Designing a minibinder against a betaproteobacterial transglutaminase

The target is a transglutaminase from Betaproteobacteria, possibly a single domain of it: MALAAQAHGAKAISGWQALRPVLTAALVQGEVARLQAINDFFNRRIVFRDDVQVWGQIDYWASPFETMGKGEGDCEDFALAKYFSLRAVGVAASRLRLVYVRAQMGGPGGPVQAHMVLAYYAQPDADPLILDNLISELRPASRRPDLTPVFSFNADGLWQGTGVQSAGDPLARLSRWRDALAKARAEGFPP

The starting binder is: MTLREELYEEFKGMTPRERFDYLVEVHDELQKVKDPELKARYSERFRIMIYLYLAFKFGDDPQ

A model of the two together, with the target as the first chain:
């Protein structure tokens, strides 16, 4: 991990130095405490930019060290960094989904936007806890009426909405997604 | 023209916002469908649309 951080510049090195004790402490805590610590870490450290200029003209599946090296990112960058960090501290992939949502912003009548959050399922049919770059509190999905899930995925598959029925694995054909998984693995994060 | 080719041509002519809105529209219609055969057809359409959405968004080969 230290050698991989060096490849992404001074902010990635300092990011890893700050993240490492958080991951070490999380390993000896219950899973909800791991969620809170990792959500807080990235929400405090990364500046939110809904701006293609962060990674050029097209959106980009950034690795955790790429995101920390830039110090800024969009909702996908936050969700992915949290996903891989939780995997590194032993949260099973089967308990995690990256969820594309329609987000109602600014209360009723406000604008609707595409957004991505990370969902944690204590069990397959649970009301999942939502890790969101827009708020610090972990809330169950039932307490997030502002979010409507559209589809979800993890390293193992894709789902329509947040259902239990897999939509197959169309992500296997997306070379950019496979590259992101490979980069995270090379940085020391399990897929 | 196959369903995949038809949807590719539709997505190609859209902005990123229009692609997301289209995906949401089909998702919402799928939730209302009760007929199993029609639901299966909408689910196939939706799966292809998710692939295209991500491919266009992240610069992958949409085909």

Every structure and binding outcome here comes from prediction, and nothing has been measured.

Trial 1. Phe20Tyr/Tyr51Leu/Lys57Arg is far inferior by the score to the starting design, our first reference. The pose shifts. In the binder's second helix, Tyr20 keeps the target's Ala114 but trades its Arg102 for Trp55 and Tyr100. In the third helix, Leu51 abandons the target's Arg173 and Leu174 for Leu158. Arg57 preserves the salt bridges to the target's Asp59 and Glu76 but loses the backbone hydrogen bond with Asp59, so keeping the charge does not by itself preserve the arrangement.

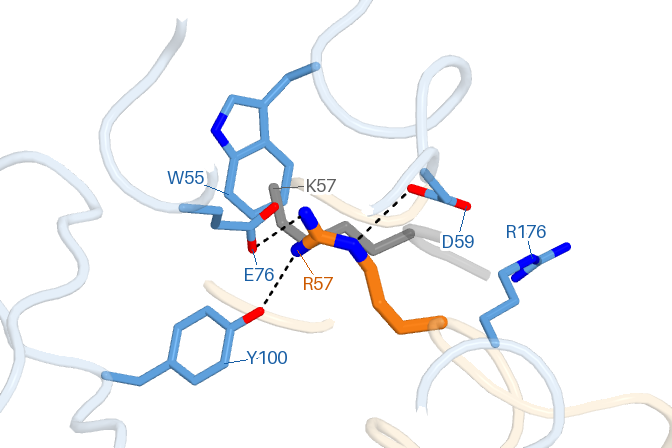
Lys57Arg, with the old side chain in gray, the new one in orange, and the target's Asp59, Glu76, Tyr100 and Arg176 in blue. The close-ups each come from a single predicted structure, whose polar contacts are dashed; some don't hold up in repeat predictions, and the text doesn't count them.

Trial 2. With Phe20Glu/Tyr53His, the design is again far inferior, and it cannot be placed reliably on the target. In the reference, Phe20 lies against the target's Arg102 and Ala114, and Tyr53 against its Tyr100 and Phe151. Both replacements are smaller and more polar, which probably costs nonpolar contact with these strands.

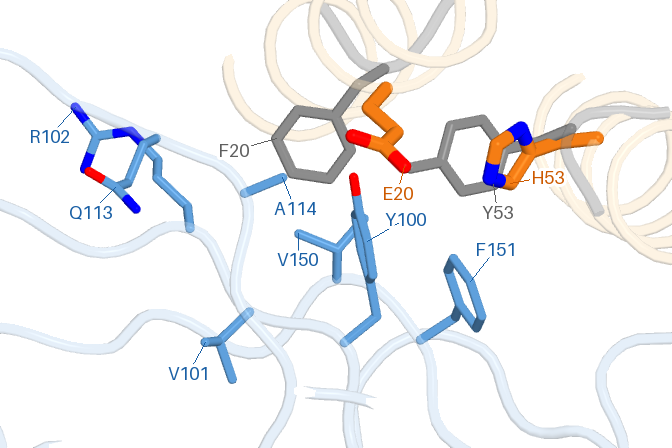
Phe20Glu/Tyr53His beside the target's Tyr100, Arg102, Ala114 and Phe151.

Trial 3. Leu30Trp/Ile50Val is superior by the score and becomes the reference. In the binder's second helix, Leu30 only grazes the target's Gln160, whereas the broad tryptophan ring rests on both Gln160 and Val164. Val50, one carbon smaller than isoleucine, still meets the target's Phe151 and Leu158, and the binder's His27 gains a hydrogen bond to Gln160. The ring's reach is a plausible explanation, although the two replacements arrive together.

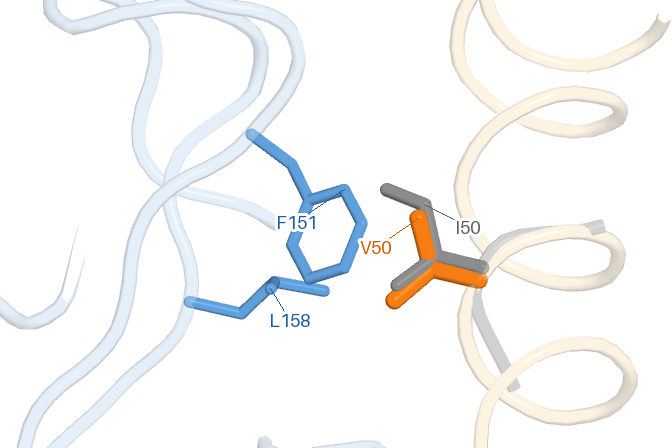
Ile50Val next to the target's Phe151 and Leu158.

Trial 4. Leu54Pro/Gly59Tyr proves far inferior, with no dependable pose. The reference's Leu54 sits among the target's Trp61, Tyr100, Phe151 and Leu174, and proline would be expected to disturb both that hydrophobic cluster and its own helix. Just beyond the helix, the binder's Gly59 hydrogen-bonds through its backbone to the target's Arg176, in a loop that may need glycine's flexibility.

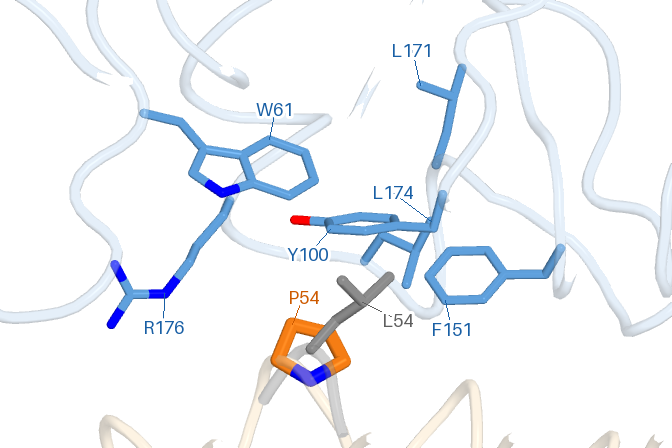
Leu54Pro among the target's Trp61, Tyr100, Phe151 and Leu174.

Trial 5. Trp30Tyr/Arg47Thr is about level with the reference, which stays. Tyr30 still covers the target's Gln160 but misses its Val164. Thr47 retains arginine's contacts with the target's Ser166 and Pro170 and adds a hydrogen bond to Ser166. Apparently a smaller ring can serve at binder position 30, and position 47 can do without a charge.

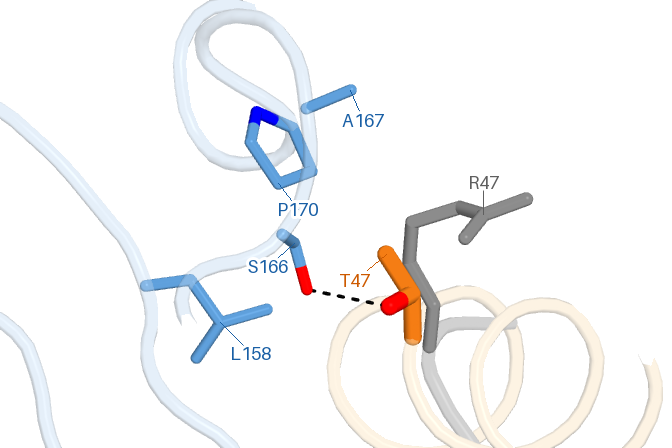
Arg47Thr near the target's Ser166 and Pro170.

Trial 6. Phe46Arg/Arg47Phe, a swap of neighbors in the third helix, is inferior by the score. Phe46 lies against the target's Val150, Phe151 and Gln160, while Arg46 offers only a hydrogen bond to the Val150 backbone. Phe47 turns from the target's Ser166 and Pro170 to Leu158 and Gln160, and the binder's His27 loses Gln160. Moving the ring one position along seems not to replace what it did.

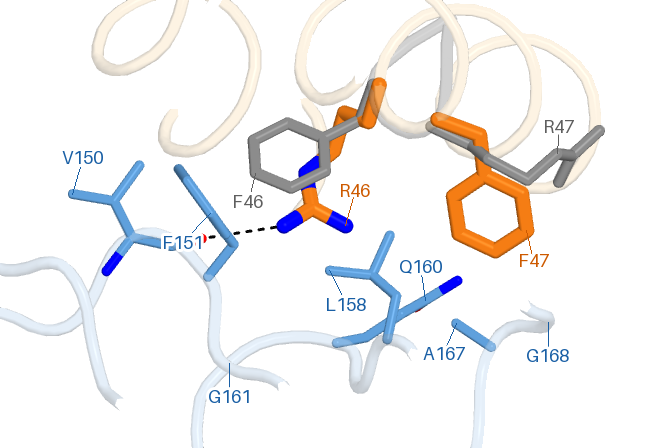
Phe46Arg/Arg47Phe with the target's Val150, Phe151, Leu158 and Gln160.

Trial 7. Phe20His/Phe46Leu/Tyr51Lys comes out far inferior, and its placement is uncertain. Three large rings go at once: Phe20 from the target's Arg102, Ala114 and Val150, Phe46 from its Val150, Phe151 and Gln160, and Tyr51 from its Arg173 and Leu174. Lys51 may also bring a like charge near Arg173, but we cannot apportion the loss.

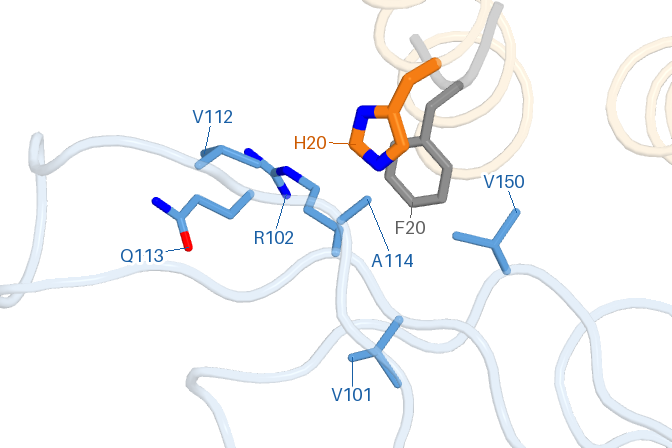
Phe20His beside the target's Arg102, Ala114 and Val150.

Trial 8. The score finds Leu23Ile/Tyr51Trp inferior. In the second helix, Ile23 gives up leucine's contact with the target's Phe151 and merely brushes Val150. Trp51 keeps the target's Leu174 and hydrogen-bonds to the Pro170 backbone, but leaves Arg173. Both replacements look conservative, so shape probably matters here as well as chemical class.

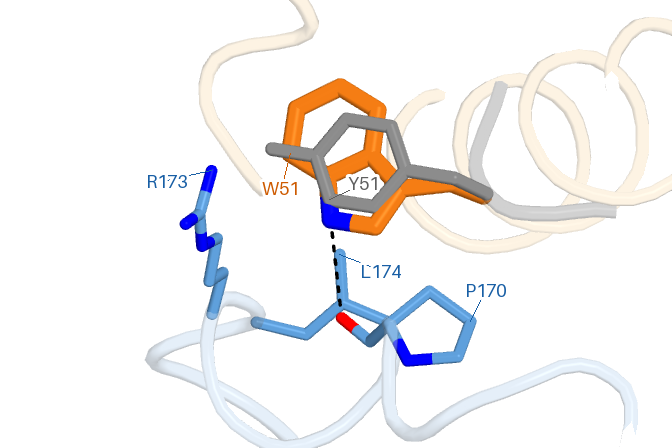
Tyr51Trp with the target's Pro170, Arg173 and Leu174.

Trial 9. Val26Ile/His27Ser/Ser43Arg is superior, and all three replacements pass into the reference. Binder position 26 has no lasting target contact before or after. Ser27 keeps histidine's hydrogen bond to the target's Gln160 and adds one to the Val150 backbone. Ser43 hardly reaches Gln160, but the long Arg43 lies along the target's Ser166 and Ala167. The binder's Trp30 and Lys39 also engage that loop, and this wider coverage may outweigh a few contacts lost elsewhere.

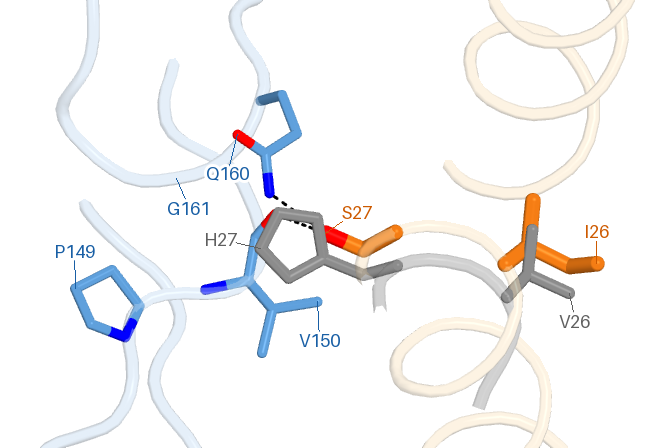
Val26Ile/His27Ser near the target's Val150 and Gln160.

Trial 10. Arg17Ala/Arg43Phe/Leu54Phe is far inferior by the score. Ala17 drops the hydrogen bond to the backbone of the target's Val112. Phe43 keeps the target's Ala167 but not Ser166, and the binder's Trp30 and Lys39 lose their hold on that loop. Phe54 touches more of the target than leucine does, adding Trp61, Phe153 and Leu171. Its bulk may displace the helix; more contacts need not mean a better fit.

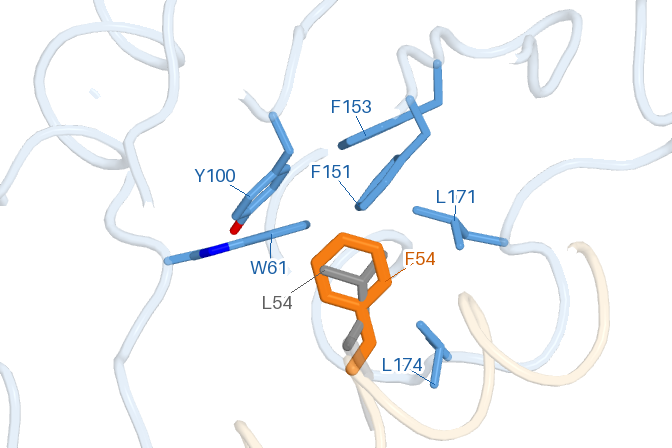
Leu54Phe among the target's Trp61, Tyr100, Phe151, Phe153, Leu171 and Leu174.

Trial 11. Val50Phe/Lys57Asn is also far inferior, and the prediction settles on no trustworthy pose. The space by the target's Phe151 and Leu158 accepts valine or isoleucine but may be too tight for a ring. Short, neutral Asn57 cannot make lysine's salt bridges to the target's Asp59 and Glu76. Either change could be responsible.

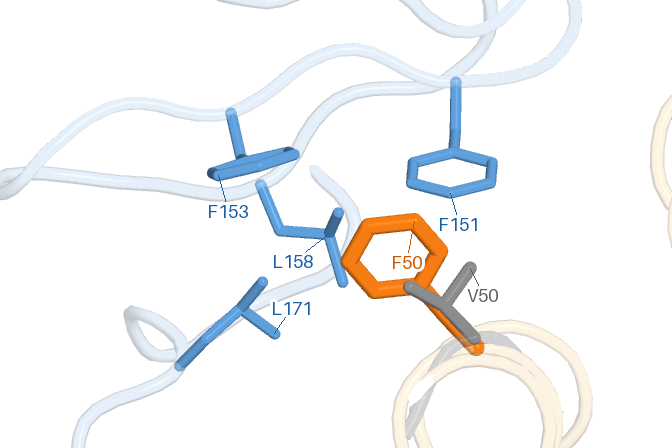
Val50Phe, overlaid on the earlier design's pose, beside the target's Phe151, Phe153, Leu158 and Leu171.

Trial 12. Val24Ser/Asp28Glu, both in the second helix, yields a superior design, which we adopt as the reference. Ser24 retains valine's contact with the target's Val150 and also meets Arg102. Glu28 just reaches the target's Thr148, where aspartate has no steady partner. The binder's Phe20 gains the target's Tyr100, and its Phe46 gains Leu158. Perhaps the smaller serine lets the helix settle closer, but these modest changes do not fully explain the gain.

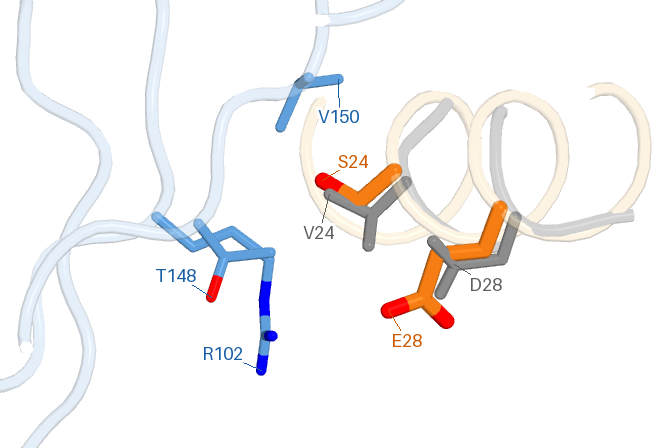
Val24Ser/Asp28Glu facing the target's Arg102, Thr148 and Val150.

Trial 13. Phe46Tyr/Tyr51Gln/Leu54Phe leaves us with a far inferior design. Tyr46 hydrogen-bonds to the backbone of the target's Val150 but loses Leu158 and Trp159. Gln51 has no stable contact where tyrosine covers the target's Arg173 and Leu174. Phe54 gains the target's Phe153 at the expense of Leu171 and Leu174. The new hydrogen bond probably cannot repay so much lost packing along the third helix.

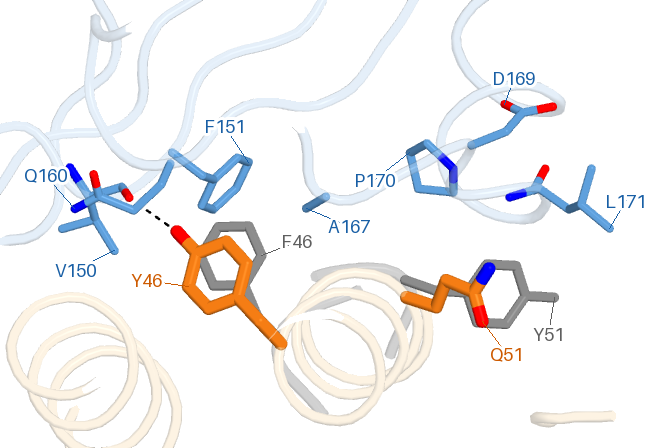
Phe46Tyr/Tyr51Gln with the target's Val150, Phe151, Gln160 and Ala167.

Trial 14. Pro16Asn/Tyr53Phe makes little difference to the score, and the reference is kept. Neither residue at binder position 16 engages the target steadily. Phe53 meets the target's Tyr100 and Phe151 just as tyrosine does, suggesting that the ring does the work and the hydroxyl is dispensable.

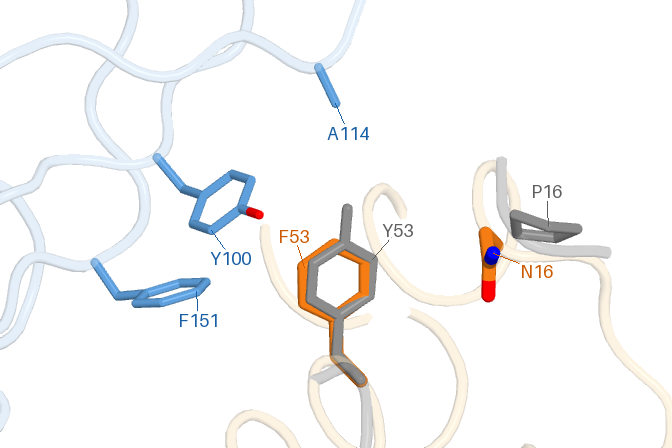
Pro16Asn/Tyr53Phe, shown with the target's Tyr100 and Phe151.

Trial 15. Asp21Met/Lys34Thr roughly ties with the reference and is not carried forward. Met21 reaches the target's Arg102 and Val112, where aspartate makes no lasting contact, and binder position 34 stays unengaged in its loop. The binder's Ser24 gains a hydrogen bond to Arg102, and its Glu28 a salt bridge. The contacts do not tell us why these additions bring no benefit.

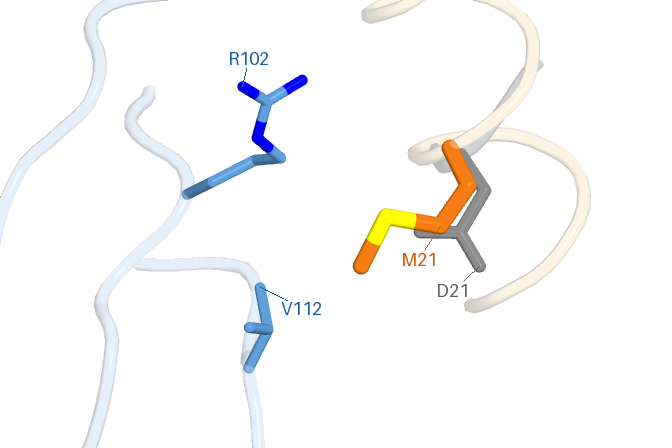
Asp21Met beside the target's Arg102 and Val112.

Trial 16. Arg17Glu/Phe58Leu is likewise comparable by the score, so the reference stands. Glu17 loses the hydrogen bond to the target's Val112, which suggests that this bond is not essential. At the end of the third helix, Leu58 keeps the target's Asp59 and Trp61 and exchanges Tyr60 and Glu76 for Arg176. This site appears to accept either hydrophobic side chain.

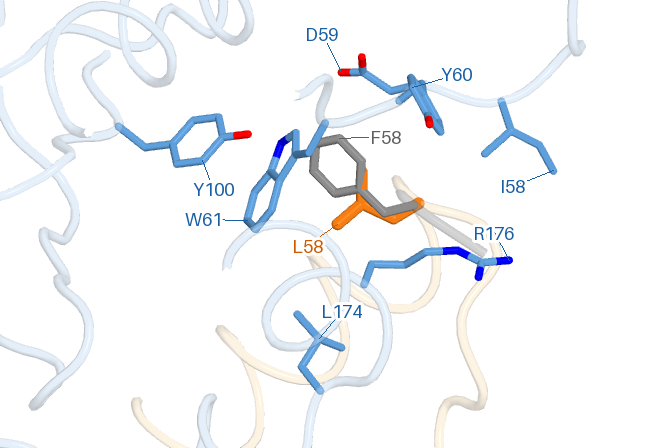
Phe58Leu near the target's Asp59, Tyr60, Trp61 and Arg176.

Trial 17. Trp30Leu/Gln31Gly is far inferior to the reference. Leu30 keeps the target's Gln160 but releases Gln165 and Ala167, while Gly31 scarcely retains glutamine's contact with Gln160. The binder's Phe46 also loses the target's Leu158 and Trp159. This fits a preference for a ring at position 30, although glycine may contribute by destabilizing the helix.

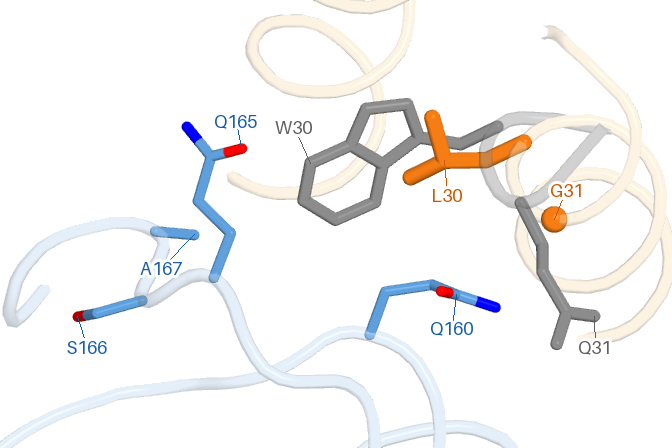
Trp30Leu/Gln31Gly with the target's Gln160, Gln165 and Ala167.

Trial 18. Arg17Tyr/Arg43Val/Gly59Asp is inferior by the score. Tyr17 only skims the target's Val112, and Asp59 in the binder's loop loses glycine's faint contacts with the target's Ile58 and Arg176. Val43 still touches the target's Ala167 but lacks arginine's hydrogen bond to the Ser166 backbone. Since trial 16 tolerates losing Arg17, binder positions 43 and 59 are the likelier causes.

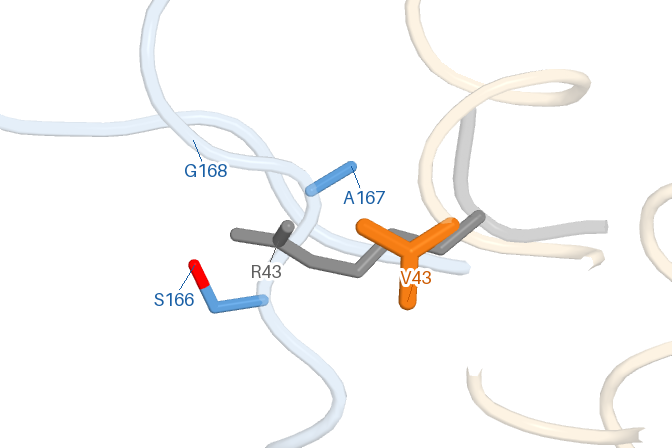
Arg43Val beside the target's Ser166, Ala167 and Gly168.

The best design is the one from trial 12, far superior to the start by the score and with a confidently predicted interface. It carries Val24Ser/Val26Ile/His27Ser/Asp28Glu/Leu30Trp/Ser43Arg/Ile50Val: MTLREELYEEFKGMTPRERFDYLSEISEEWQKVKDPELKARYRERFRIMVYLYLAFKFGDDPQ

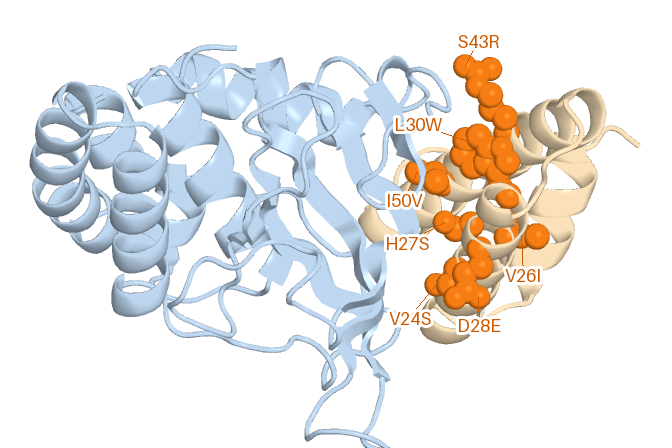
The final complex, with the target in pale blue, the binder in pale orange and the side chains that differ from the start as orange spheres.

So what does this target want? Our replacements come in groups, so each preference is an inference. The predictions favor a closely fitted hydrophobic face over the target's Tyr100, Val150, Phe151, Leu158 and Leu174. On the binder, that means phenylalanine at 20 and 46, leucine at 23 and 54, a compact branched residue at 50, tyrosine at 51, and tyrosine or phenylalanine at 53.

Around that face, they favor small serines at binder positions 24 and 27, an aromatic ring at 30 over the target's Gln160, and arginine at 43 along its Ser166 and Ala167. They also favor keeping the binder's Lys57, paired with the target's Asp59 and Glu76, and a hydrophobic residue at 58. The unvaried binder Asp60 holds the target's Ser175 and Arg176 through hydrogen bonds. Binder positions 16, 17, 21 and 34 look more forgiving.

The predictions disfavor more polar side chains at binder positions 20 and 46, bulky rings at 50 and 54, proline or glycine within the contacting helices, and replacing the loop's Gly59. Above all, they favor preserving the fit of the hydrophobic face over adding contacts at its expense.